Interviewer: The target is an AraC family transcriptional regulator from Erysipelotrichales, possibly just one domain of it.

Target sequence: MRERIVVRKHERINYSKNTFYTLLHTHHDKDNYIDYHCHNSIEITYVVKGLKVQCMEDEKIIAPTGTLLLVNSGVIHDIDVKNGLEGIVLLIDRDYIDSICPKCKDHGFSLKTNLDASKEIIDYLFKLVTAHEKNNLLDAHIIVLKIIKILAEKLIVDGFYIKEKHDDESYELVISIIKYINQHYQQKITLDKLALITNYNKSYLSNIFKKKTGITIFEYLRNVRLEHCLSDLKYKNNTIVEIALNNGFANIQIFNRIFKEIYKITPKQYRKKQYIKINED

Starting minibinder: MIEFEFVIYGAESLAEAMLVASMLLQEVRKNADKSDEERERAYRKALRRLRRFFDAFGIRVRMIKRERR

Here is the predicted structure of the unmutated complex.
């Protein structure tokens, strides 16, 4: 297979994040390339010094010193950062914008509609950096709200958002099933129960979940239960039987068989290895 | 020839990360016989389509494009 999929467990982006926005003031000492990605936030970038090259969909943007960029929610882009780049990056939660300004909900934003708005946003970005440096978080929130007001009043464009809202409805259903499983995995979960709480036909739920995720609802449920069992085996003194039943397995025989099939050792052997590792450090 | 690497991070749960890996693997399999440019376009579309899902669980996905000689 030409493609690789890697999970990074402890890698976190070091952002200053508040309730509805994240601000980054970046300084780059070398060339860096950030591959294609997207996010639900509106991304506003000002190039304070240097050069940033960004591809969005099929458009390449060369952004020297003094350039303001805007990336709408869900737009795929990459970032090619040249040595010496200093930038201000503001990420604003799209759902928050929509909650306080409903008229924005089905629209995108474009800097091309008003060049004077760009100058105002740049001024606010510098004020925002200053507010964060002085730990004036109330002022910082007000400044971001003023930027949102400029987006809403001066930069709205029609028709940008249409396609992805329709696709998102079936993913919203999948998300709700996952959230329910994450919160109720200890209890018996049936397709009848899921159909009741979602107001969908149970055959549809089974089919759409598998179609969108590549695994069955009950494969996911099993994985959640096992993950909690591994944690309990490591950190709790409960018996193997108690751990299995407390995490929602129907009986110990099923749990032992599944656990050994997946992890290649028994739950008792797994617990013993974890206890030895903790004491050897 | 171009190889694509998807890096999944920010997940609090391995079960959630494995689910996202399964979703991405479906896209990889669906596009296995396509050109580098067609695969890249398909993967960009898939990441955009899944953005609400990623944000719901605090998950981030990077796609790294690597050229082979």

Designer: All structures and outcomes here come from computation, and none is measured by experiment.

Interviewer: Binder Y9, on the first strand, rests against target R8. Is the binder worse after Y9N?

Designer: No, it is predicted to bind about the same. Asparagine still meets target R8, so the ring seems dispensable in this pose. The starting design remains our template, the best design so far.

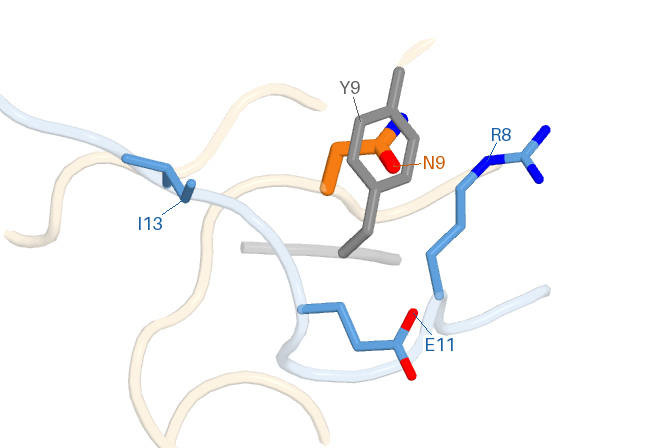
Binder substitution Y9N near target R8, E11 and I13, with the old side chain gray, the new one orange and target residues blue. Throughout, dashed lines are the polar contacts of just the one model drawn; the description keeps to bonds found in a majority of the models.

Interviewer: Binder R44, on the second helix, touches target Y36. Does R44M reduce affinity?

Designer: No, predicted affinity seems steady. Methionine touches target Y36 and I76, which suggests that an uncharged chain serves about as well here. The template stays.

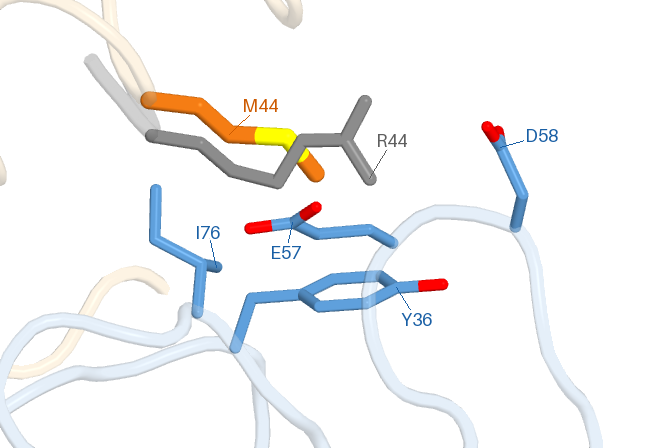
Binder substitution R44M with target Y36, E57, D58 and I76.

Interviewer: Binder I64, on the second strand, only grazes target D35. Give me a call on I64Y: keep, cut, or indifferent?

Designer: Indifferent; modelled binding is flat, so it isn't carried forward. Tyrosine lies against target N32, Y33 and I34 and hydrogen-bonds to N32. Losses elsewhere may offset that, including the backbone hydrogen bond between binder M23 and target T213.

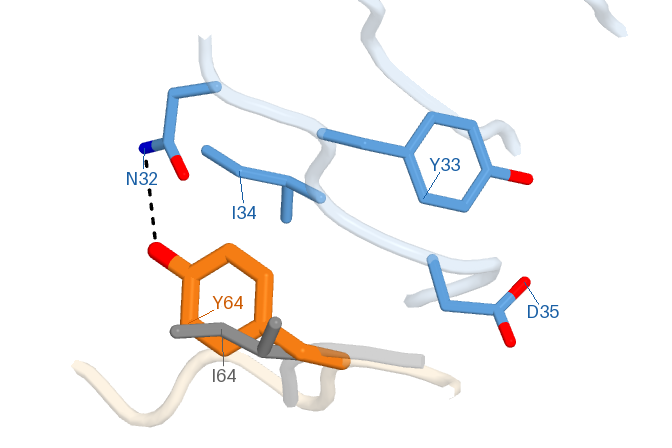
Binder substitution I64Y with target N32, Y33, I34 and D35.

Interviewer: Binder A15, on the first helix, nestles against target Y220, N223 and V224, its backbone hydrogen-bonded to E227. Might the A15H variant bind more poorly?

Designer: Yes, poorer binding is expected. Histidine keeps those contacts and adds a hydrogen bond to target E227, but binder L19 loses touch with target F209. The larger side chain probably disturbs how the helix sits. Alanine stays.

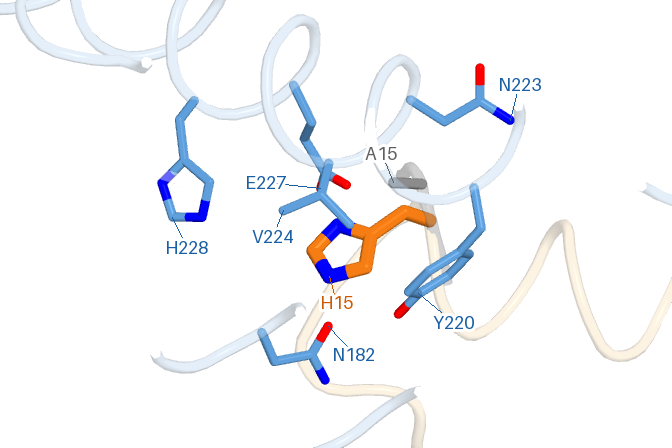
Binder substitution A15H with target Y220, N223, V224 and E227.

Interviewer: Binder Q26, farther along that helix, hydrogen-bonds to the target backbone at K211 and G214. Does Q26A cost us anything?

Designer: Yes, the predicted loss is large. The variant can't be placed reliably on the target, so I have no new contacts to describe. Glutamine's amide likely anchors the helix in a way that a methyl group cannot. The template keeps Q26.

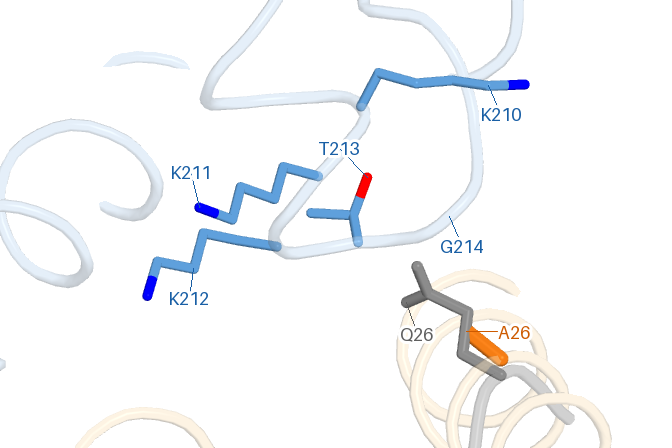
Binder substitution Q26A with target residues K210 through G214.

Interviewer: Binder L14, early in the first helix, hydrogen-bonds through its backbone to target E227. Is the L14F variant a worse binder than the template?

Designer: No, computed binding is about the same, and leucine stays. The backbone bond survives, while the ring reaches target V7, a contact that apparently adds little.

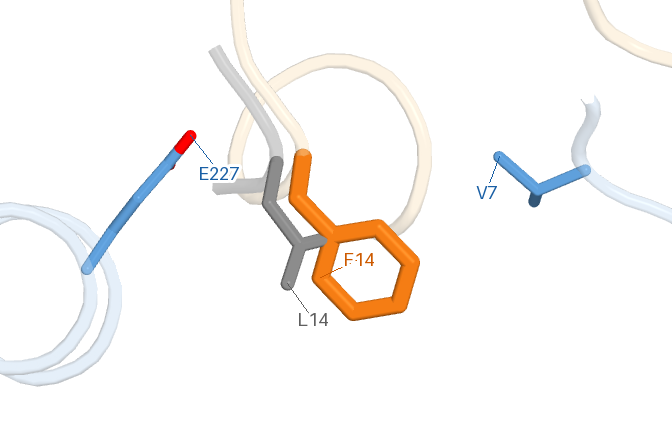
Binder substitution L14F with target V7 and E227.

Interviewer: Binder F6, on the first strand, touches target E3 and I5 and pairs its backbone with R4 and V6. Does F6S reduce affinity?

Designer: No, affinity is predicted to hold. Serine loses the ring's contacts but preserves the strand pairing. The pose shifts and binder F53 picks up target Y171 and V174, which may compensate. The template is unchanged.

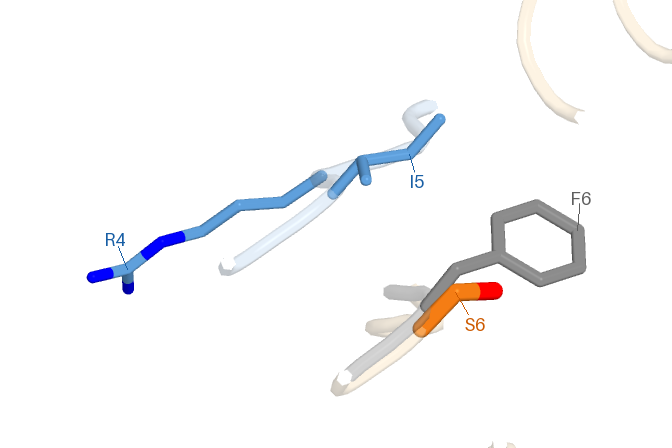
Binder substitution F6S with target R4 and I5, the old binder overlaid on the new pose.

Interviewer: Back to binder A15, tucked against target Y220, N223 and V224. What's your call on A15Y: keep, cut, or indifferent?

Designer: Cut; predicted binding worsens. Tyrosine adds contact with target E227, but binder L19 again leaves target F209, and binder M23 loses its backbone bond to target T213. With histidine also unfavorable, I infer that this spot has too little room for a ring.

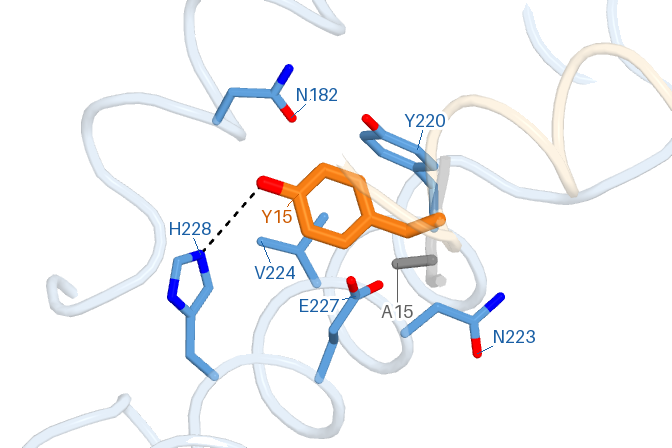
Binder substitution A15Y with target Y220, N223, V224 and E227.

Interviewer: Binder L50, on the second helix, leans on target Y171. Might the L50E variant be expected to bind more poorly?

Designer: No, it is expected to bind better, and it becomes the template. Glutamate still touches target Y171, but the pose shifts. Binder Y9 gains target H37, C38 and I76, while binder L19 loses target F209 and I215. The benefit may come from that repositioning, since the local contact doesn't explain it.

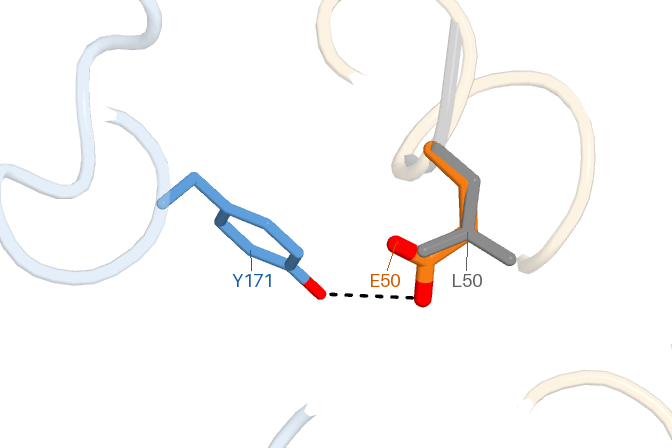
Binder substitution L50E with target Y171, the old binder overlaid on the new pose.

Interviewer: Binder F4, on the first strand, lies against target E3 and pairs its backbone with R4. Does F4N cost us any binding?

Designer: Yes, modelled binding falls relative to the L50E template. Asparagine keeps the pairing and adds a backbone bond to target R2, but no longer rests against E3. The ring's broad surface may be worth more than that bond. F4 stays.

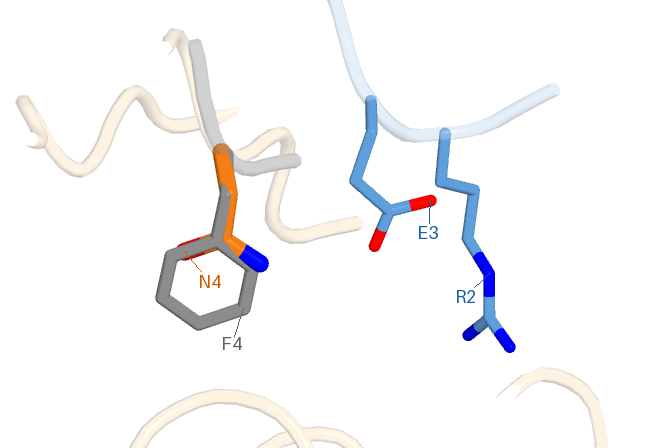
Binder substitution F4N with target R2 and E3, the old binder overlaid on the new pose.

Interviewer: Binder M18, on the first helix, just brushes target N223. Is the binder worse after M18Q?

Designer: Yes, it is predicted to bind worse, so methionine stays. Glutamine is equally marginal at target N223, and contacts are even gained elsewhere, so the interface doesn't explain this. Perhaps a polar amide suits the binder's own fold less well.

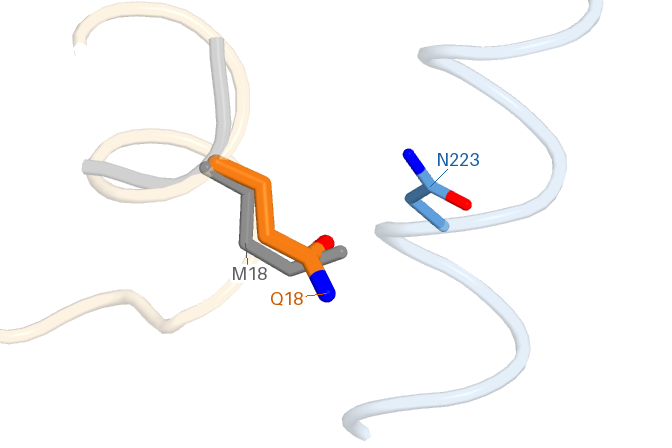
Binder substitution M18Q with target N223.

Interviewer: Binder I8, on the first strand, touches target V7 and makes backbone bonds with V6 and R8. Does I8M reduce affinity?

Designer: No, computed affinity increases, and I8M joins L50E in the template. Methionine keeps the same partners. Elsewhere, binder S13 gains a hydrogen bond to target E227, binder L14 settles against that same residue, and binder A21 meets target I5. A flexible, unbranched chain may let the neighboring helix sit better.

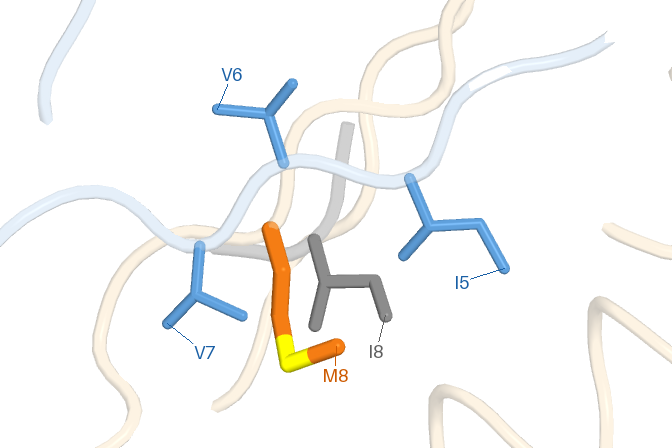
Binder substitution I8M with target I5, V6 and V7.

Interviewer: Binder S22, on the first helix, hydrogen-bonds to the backbone of target T213. Keep, cut, or indifferent on S22N?

Designer: Cut; predicted binding is far worse. Asparagine touches target I215 but loses serine's hydrogen bond, and the backbone bond from binder M23 to target T213 goes too. A short hydroxyl probably fits this close approach where a longer amide cannot.

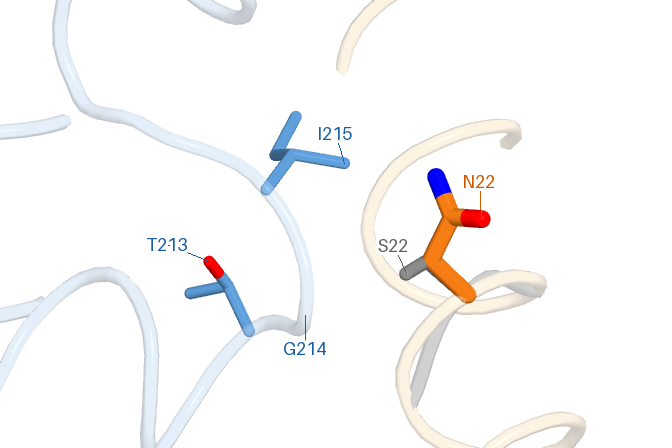
Binder substitution S22N with target T213, G214 and I215.

Interviewer: In the current template, binder Y9 contacts target R8, Y36, H37 and I76. Might the Y9E variant bind more poorly?

Designer: Yes, weaker binding is expected, so tyrosine stays. Glutamate retains only target R8, and binder R60 loses target G74 and I76. Y9N was tolerated when the ring touched only R8, so the ring may matter more in the shifted pose, though the added charge could also be responsible.

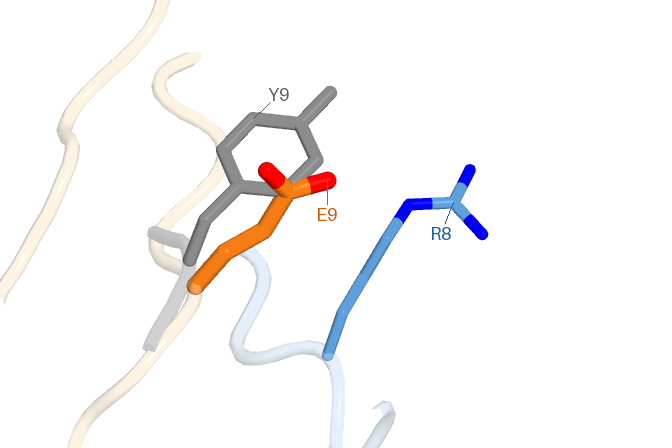
Binder substitution Y9E with target R8, the old binder overlaid on the new pose.

Interviewer: Which design comes out best overall?

Designer: The one carrying L50E and I8M. It is predicted to bind far better than the starting design, with a confidently modelled interface.

Its sequence: MIEFEFVMYGAESLAEAMLVASMLLQEVRKNADKSDEERERAYRKALRRERRFFDAFGIRVRMIKRERR

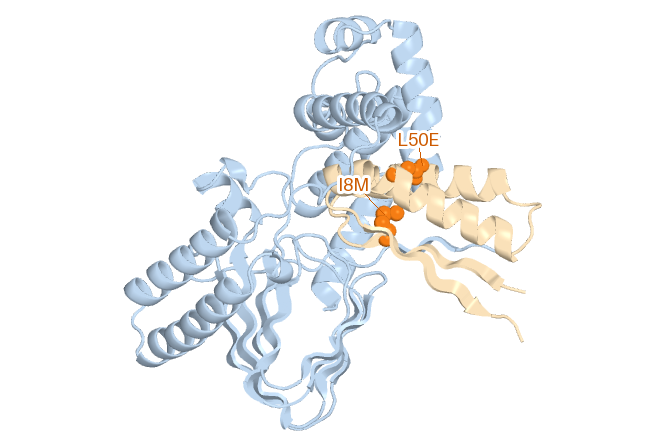
The whole final complex, with the target pale blue, the binder pale orange and the substituted binder side chains M8 and E50 as orange spheres.

Interviewer: So what does this target want from a binder?

Designer: The predictions favor a binder strand whose positions 4, 6 and 8 pair with the target backbone at R4, V6 and R8. Along it they favor phenylalanine at 4, flexible, nonpolar methionine at 8 and, in the final pose, tyrosine at 9.

On the binder's first helix, they favor a small residue at 15 against target Y220, N223 and V224, methionine over glutamine at 18, and S22 and Q26 hydrogen-bonding to the target backbone at T213 and K211. On the second helix they favor glutamate at 50, which hydrogen-bonds to target Y171 in the final model. Binder L19, F53 and F57 cover the nonpolar surface around target I178, though no variant tests them.

The substitutions tried at binder positions 6, 14, 44 and 64 make little predicted difference, and extra contacts alone promise no gain. The predictions argue against rings at 15, asparagine at 4, glutamate at 9 and, most strongly, giving up the side-chain hydrogen bonds at 22 and 26.